# Mutating a nanobody against 3-demethylubiquinone-9 3-methyltransferase

The target, a bacterial 3-demethylubiquinone-9 3-methyltransferase: MVRHRSAGGRRVLTPPEYTDAVSLEIRCDTQKELDHYWNRLLAGGGREVQCGWLIDRYGVRWQVTPHMLYDLARGDDPEAARRAFTAMMSMVKLDVATLEAAARGD

The starting nanobody, numbered sequentially along its chain: QVQLQESGGGLVQAGGSLRLSCAASGNTDGILGMGWYRQAPGKEREFVAGIWFRFILYADSVKGRFTISRDNAKNTVYLQMNSLKPEDTAVYYCAAQKAGQPPDYWGQGTQVTVSS

A model of the two together, with the target as the first chain:
Amino acid sequence: MVRHRSAGGRRVLTPPEYTDAVSLEIRCDTQKELDHYWNRLLAGGGREVQCGWLIDRYGVRWQVTPHMLYDLARGDDPEAARRAFTAMMSMVKLDVATLEAAARGD
Amino acid sequence: QVQLQESGGGLVQAGGSLRLSCAASGNTDGILGMGWYRQAPGKEREFVAGIWFRFILYADSVKGRFTISRDNAKNTVYLQMNSLKPEDTAVYYCAAQKAGQPPDYWGQGTQVTVSS
């Protein structure tokens, strides 16, 4: 059984186009966990989208996100959070080290 | 090409409220982040509030007083500004961001003036 930190995952069908559609979310504690779900969900004919989004071989939309983004959003350094969110917008699969570097201002 | 049109600015007394709107038009496909910045005379433009997909962020100076929201069907973002202070006086700019970039598109700005 694969463990993940999903805070009550929700299906949204049209991310990242900002619609009322439903898709599923997996929140990961580590890059290793994130890579695991990313690769497993793409297997057999999935496709990458953007900002941690992918569509699996059955057409189900998923976002695979590191929990540190939510920690930043709830934290006390809004400039660090803003830099990380900006960096997220340039990624396909999310990379924790890159997001952390962006948050630090690197 | 994206055009951003702000509205809702004006003169208000301290403690009052204003609601800013920013409507995006043109090629709006791929806009994933929208938000508000402000610039007071003689100061650098500073971040106020933003929405990046499911993440919402506020500058510390406005947290608890300002609320950002978005109507995706209208490609419009709103800034509800409550408990306004004279230090909130600035030109407020809407900004939009497509994937991977600093805000790529800016409105012309709307003046907010808070008198004591």

Every structure here, and every gain, loss or tie in binding, is computed rather than measured.

## G33M, W52Q and Q97T

Problem: In which direction do G33M, W52Q and Q97T push predicted binding?

Solution: Downward, so the starting design remains the running best. There, binder W52 in CDR2 rests against target R82, F85 and M89, while binder Q97 meets M89 and G33 grazes it. The variant cannot be placed reliably. Losing the aromatic ring may matter, but no mutation is tested alone.

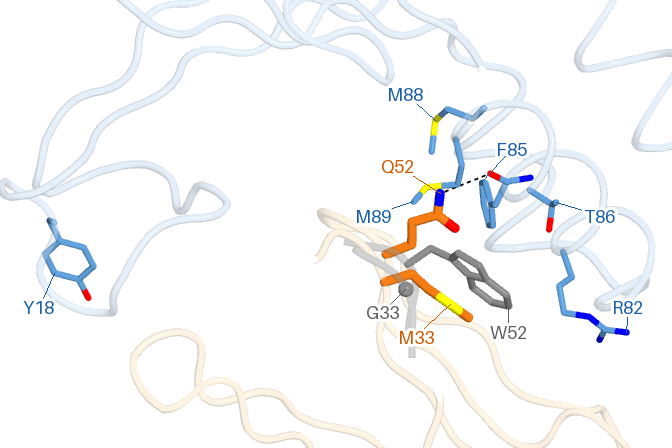
W52Q and G33M near target R82, F85 and M89, with old side chains gray, new ones orange and target residues blue. Each close-up shows one of several predicted models, with close polar atoms joined by dashes; the discussion ignores those that don't recur across predictions.

## I31L, Q97M and A99P

Problem: Describe the change in predicted affinity resulting from I31L, Q97M and A99P.

Solution: Predicted affinity holds steady, and the mutations are not kept. Binder position 31 has no lasting contact either way. In CDR3, packing against target M89 and Q50 loosens to glancing contact, with light touches on T86 and S90.

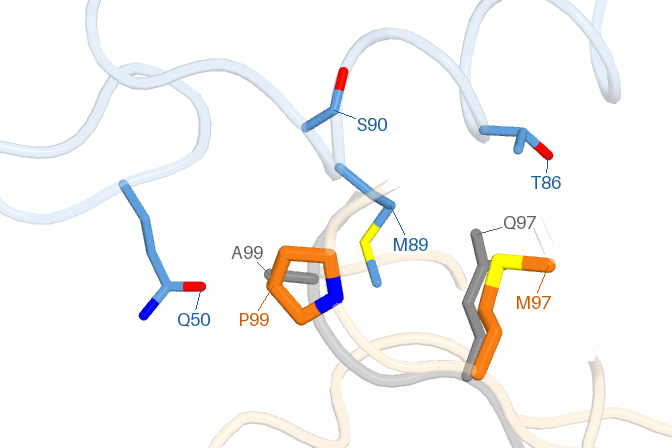
A99P and Q97M beside target Q50, T86, M89 and S90.

## F53V, A99F and G100L

Problem: I'm deciding whether to order the F53V, A99F, G100L variant. Is it predicted to bind better or worse than the running best?

Solution: Worse, so it is set aside. Binder F53 lies against target W53 and Q63, and binder G100 forms a backbone-to-backbone hydrogen bond with target M89. Valine may cover too little surface, or leucine may disturb that backbone pairing, but the variant's placement is too uncertain to tell.

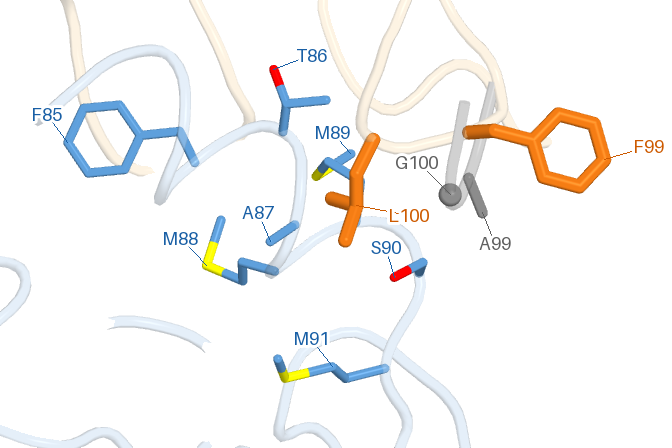
G100L and A99F, laid onto the earlier design's pose, near target M88, M89 and S90.

## W52Y and F55I

Problem: Could you say whether W52Y with F55I is favourable for predicted binding?

Solution: No, it is unfavourable, and neither is kept. Binder F55 sits among target L69, Y70, F85 and M88, a hydrophobic patch suited to a phenyl ring. Isoleucine removes that ring, while tyrosine brings a polar hydroxyl to position 52. With no dependable structure, the blame cannot be divided.

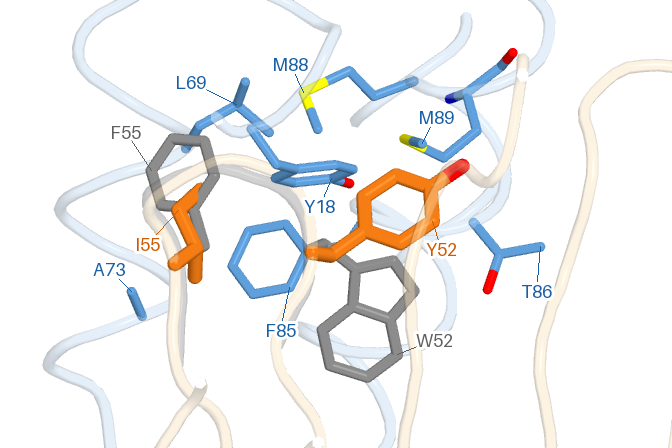
F55I and W52Y, overlaid on the earlier pose, near target L69, F85, M88 and M89.

## W52F

Problem: Does W52F weaken predicted binding?

Solution: No, it greatly strengthens it in the prediction, and this variant becomes the running best. Binder F52 keeps tryptophan's partners, target R82, F85 and M89. Nearby, binder F53 gains packing with target Q50 and M89, and binder R54 gains a hydrogen bond to target T65, although binder A99 loses its packing against Q50. The smaller, nonpolar ring may let CDR2 settle more snugly.

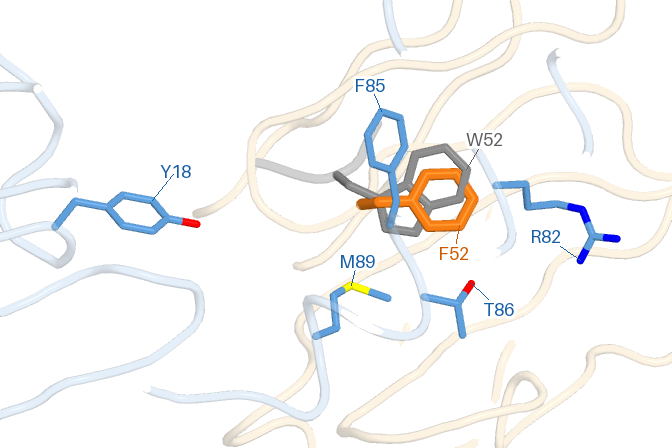
W52F beside target R82, F85 and M89.

## R54K and A99M

Problem: Might the R54K, A99M variant be expected to bind more poorly?

Solution: No; it is expected to bind better, and both mutations join the running best. Still positively charged, binder K54 preserves the salt bridge to target E25 and hydrogen bonds to Q63, T65 and Y70. Binder A99 only brushes target M89 and S90, whereas the longer M99 lies against Q50, M91 and V92. That added packing plausibly helps, though neither mutation is isolated.

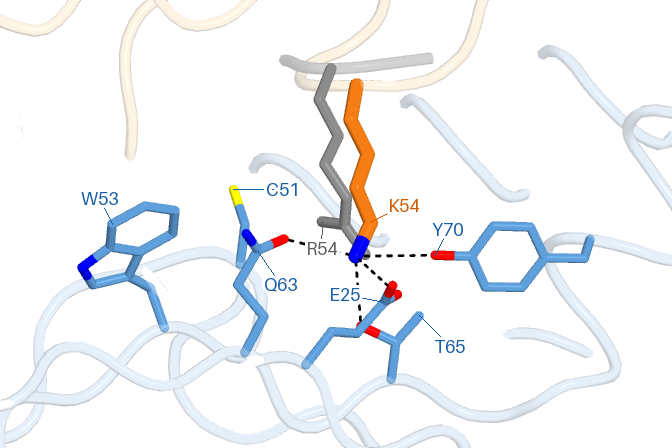
R54K among target E25, Q63, T65 and Y70.

## P103E

Problem: In which direction does P103E push predicted binding?

Solution: Sharply downward, so proline stays. Neither residue makes steady contact with the target. Elsewhere, binder F52, F53 and F55 lose packing with target M89, C51 and M88 respectively, while new packing appears at target Q63, Y70 and A73. Proline may help shape CDR3, but the contacts do not clearly explain so large a fall.

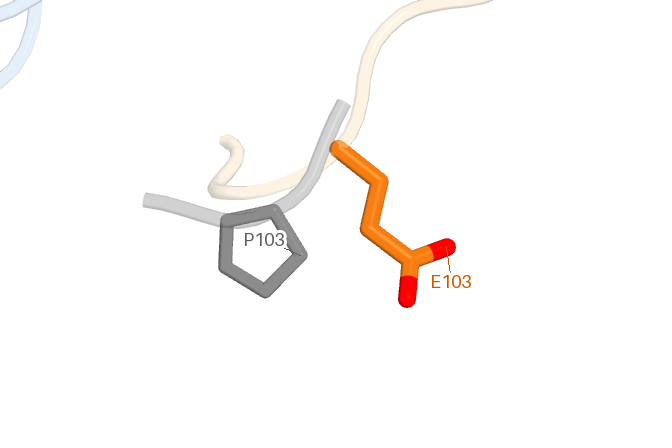
P103E, with no target residue close enough to be drawn.

## L32Y, K54D and F55I

Problem: Describe how predicted affinity responds to L32Y, K54D and F55I.

Solution: Predicted affinity falls steeply, and the running best stands. The mutations replace binder L32, which rests on target Q50, C51 and M89, and remove the F55 ring. K54D also puts a negative charge where lysine pairs with target E25. Repulsion is a reasonable suspect, but no trustworthy pose emerges to confirm it.

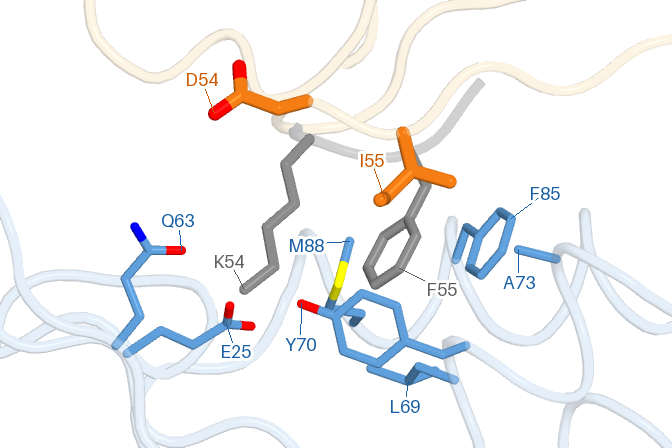
F55I and K54D, laid onto the earlier pose, near target E25, Q63, Y70 and F85.

## Q101S

Problem: I'm considering ordering Q101S. Is it predicted to bind better or worse than the running best?

Solution: Worse, so glutamine is retained. Binder Q101 has no stable contact, and serine only skims target T86 and S90. Meanwhile binder M99 loses its packing with target V92, suggesting an indirect cost through the CDR3 loop.

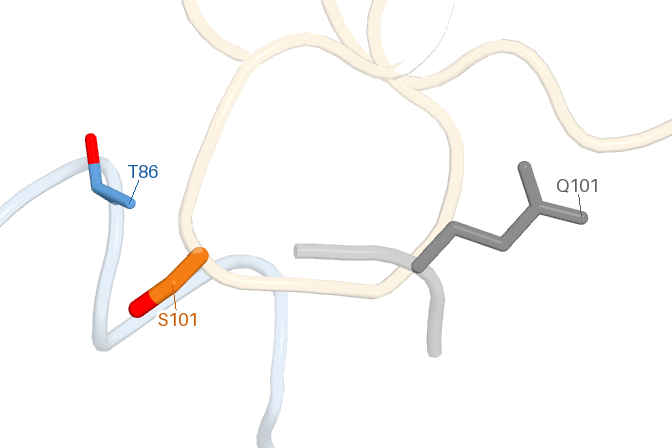
Q101S near target T86, with the old binder laid onto the new pose.

## F55W and Q97W

Problem: Sorry to bother you, but is F55W with Q97W favourable for predicted binding?

Solution: No, it is strongly unfavourable, and both are dropped. Bulky tryptophans replace binder F55, in the patch around target L69 and F85, and binder Q97, against target M89. Either could crowd its site, though the variant yields no reliable complex to inspect.

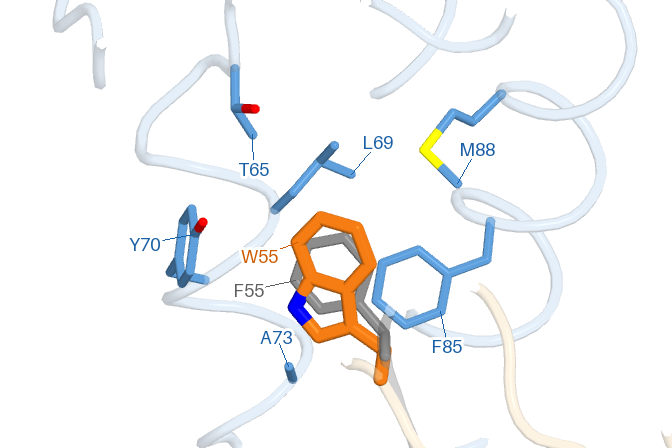
F55W among target L69, Y70, F85 and M88.

## G33L and Y58H

Problem: Do G33L and Y58H weaken predicted binding?

Solution: Yes, they do, and neither is carried forward. Binder L33 presses against target M89, which glycine only grazes, while binder position 58 skims target P78 before and after. These contacts do not explain the loss, and they show that extra packing is no guarantee of improvement.

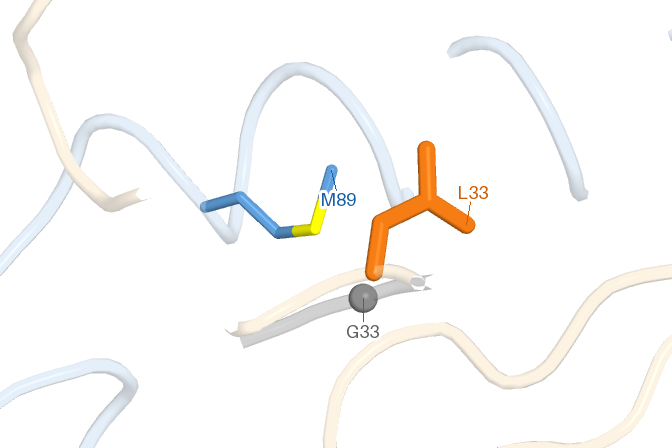
G33L beside target M89.

## L32E and K54Q

Problem: Might the L32E, K54Q variant be expected to bind more poorly?

Solution: Yes, much poorer binding is expected, so it is discarded. Binder Q54 hydrogen-bonds to target W53, Q63 and T65 but, being neutral, forfeits the salt bridge to E25. Binder E32 keeps target M89 and loses Q50 and C51. Binder F52 and M99 also shed packing, despite new contacts elsewhere. The result suggests that hydrogen bonds cannot replace the charge pair, although L32E may share the blame.

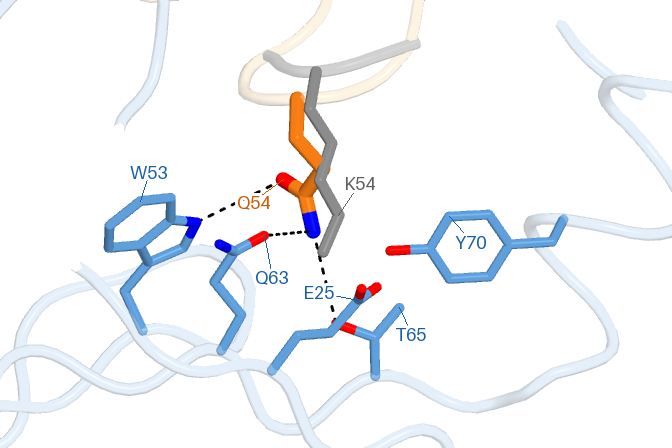
K54Q among target E25, W53, Q63 and T65.

## L32G, G33S and F53L

Problem: In which direction do L32G, G33S and F53L push predicted binding?

Solution: Upward, and all three enter the running best. Binder G32 gives up leucine's packing, but S33 now rests on target M89. Binder L53 keeps target C51 and trades target W53 for M88 and M89, whose flexible, nonpolar side chains suit leucine. Binder M99 gains target C51 and loses M91, binder F52 loses target M89, and binder K54 switches from hydrogen bonding to packing with target Y70. A trimmer CDR1 may make room for this rearrangement, but the credit belongs to the set.

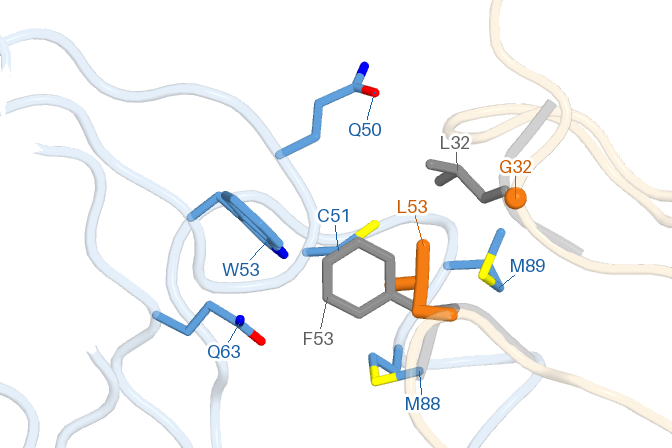
F53L and L32G near target Q50, C51, W53, M88 and M89.

## G32H

Problem: Describe the change in predicted affinity resulting from G32H.

Solution: Predicted affinity drops sharply, so glycine stays. Histidine brushes target M89, as glycine does, and adds only a light touch on Y18. Binder P103, which rests against target T86 in the running best, loses that contact. The ring may shift the binder without providing useful packing.

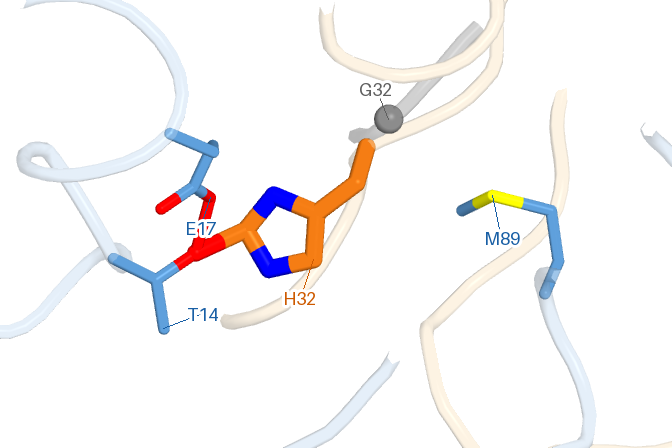
G32H near target T14, E17 and M89.

## Q101S, P103E and D104Y

Problem: Before I order the Q101S, P103E, D104Y variant, is it predicted to bind better or worse than the running best?

Solution: Neither; it comes out about the same and is not adopted. P103E gives up packing with target T86, but binder Y104 both packs against and hydrogen-bonds to T86, where aspartate has no lasting contact. Binder S101 grazes target M89 and S90. Since Q101S and P103E each hurt alone, tyrosine may be compensating, although the running best has changed since those comparisons.

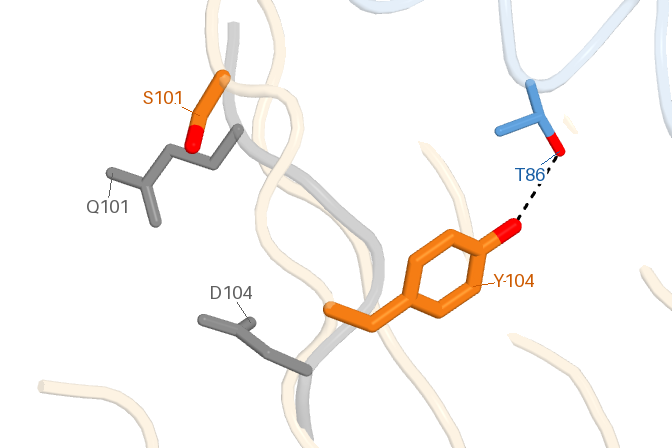
D104Y and Q101S near target T86.

## F55L

Problem: Could you say whether F55L is favourable for predicted binding?

Solution: No, it is highly unfavourable, and F55 remains. Leucine still meets target Y70, F85 and M88 but no longer reaches L69, and binder K54 loses its packing with Y70. Hydrophobicity alone seems insufficient here, and the patch probably needs the phenyl ring's reach and flat shape.

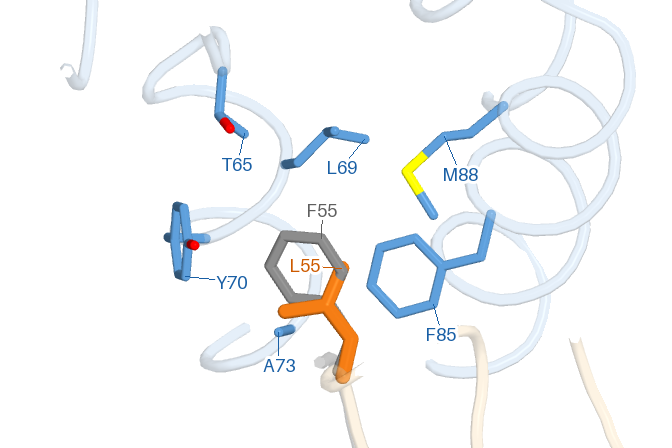
F55L among target L69, Y70, F85 and M88.

## F52L

Problem: Does F52L weaken predicted binding?

Solution: Yes, greatly, so F52 is kept. Leucine holds on to target F85 but loses R82, whose long side chain can lie along an aromatic face. Binder L57 and P103 also lose packing with target P78 and T86 respectively. The ring may steady the binder along this whole helix.

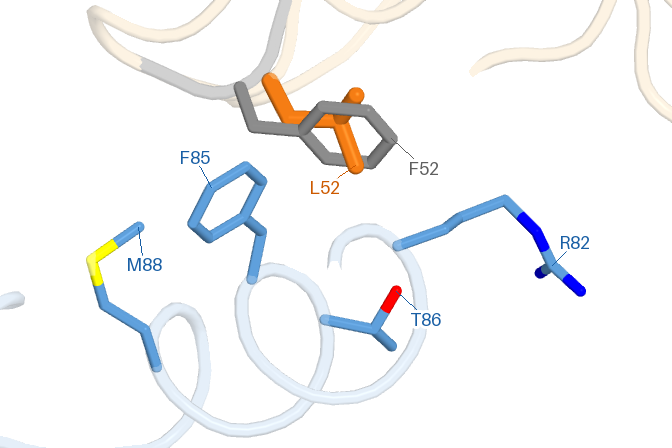
F52L beside target R82, F85 and T86.

## The best design and what the target wants

The best design carries L32G, G33S, W52F, F53L, R54K and A99M. It is predicted to bind far better than the start, with a confidently modelled interface.

Its sequence: QVQLQESGGGLVQAGGSLRLSCAASGNTDGIGSMGWYRQAPGKEREFVAGIFLKFILYADSVKGRFTISRDNAKNTVYLQMNSLKPEDTAVYYCAAQKMGQPPDYWGQGTQVTVSS

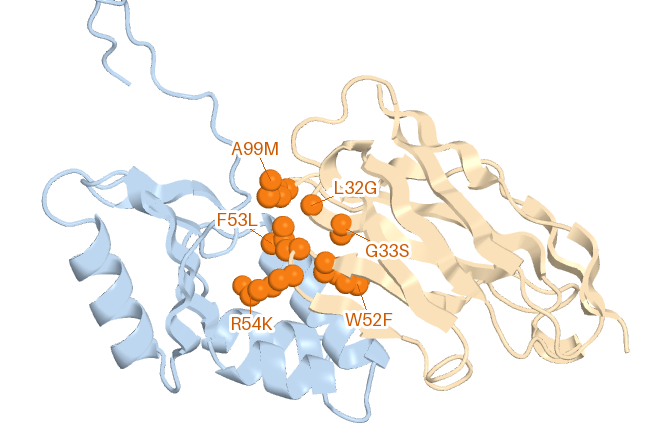
The whole final complex, with the target pale blue, the binder pale orange and side chains that differ from the start as orange spheres.

The predictions favour an interface carried by CDR2. Phenylalanine suits binder position 52, against target R82 and F85, and position 55, against target L69, Y70, F85 and M88. Between them, the favoured arrangement has a hydrophobic residue at 53, such as leucine against target C51, M88 and M89, and a positive residue at 54 that pairs with target E25 and hydrogen-bonds to Q63 and T65. Binder F47, L57 and D60 extend the contact along the target helix from P78 to F85.

Around target M89, the predictions favour small residues at binder 32 and 33 and methionine at 99, though these gains come from combined mutations. Binder Q97 and the G100 backbone also hold M89, while binder P103 rests on target T86.

The predictions argue against leucine or tryptophan at binder 52, leucine at 55 and histidine at 32. Less directly, they disfavour other replacements at 55, bulk at 33 and loss of the positive charge at 54. They also advise care at binder Q101 and P103, where a mutation can cost predicted affinity even when the original residue makes no steady contact.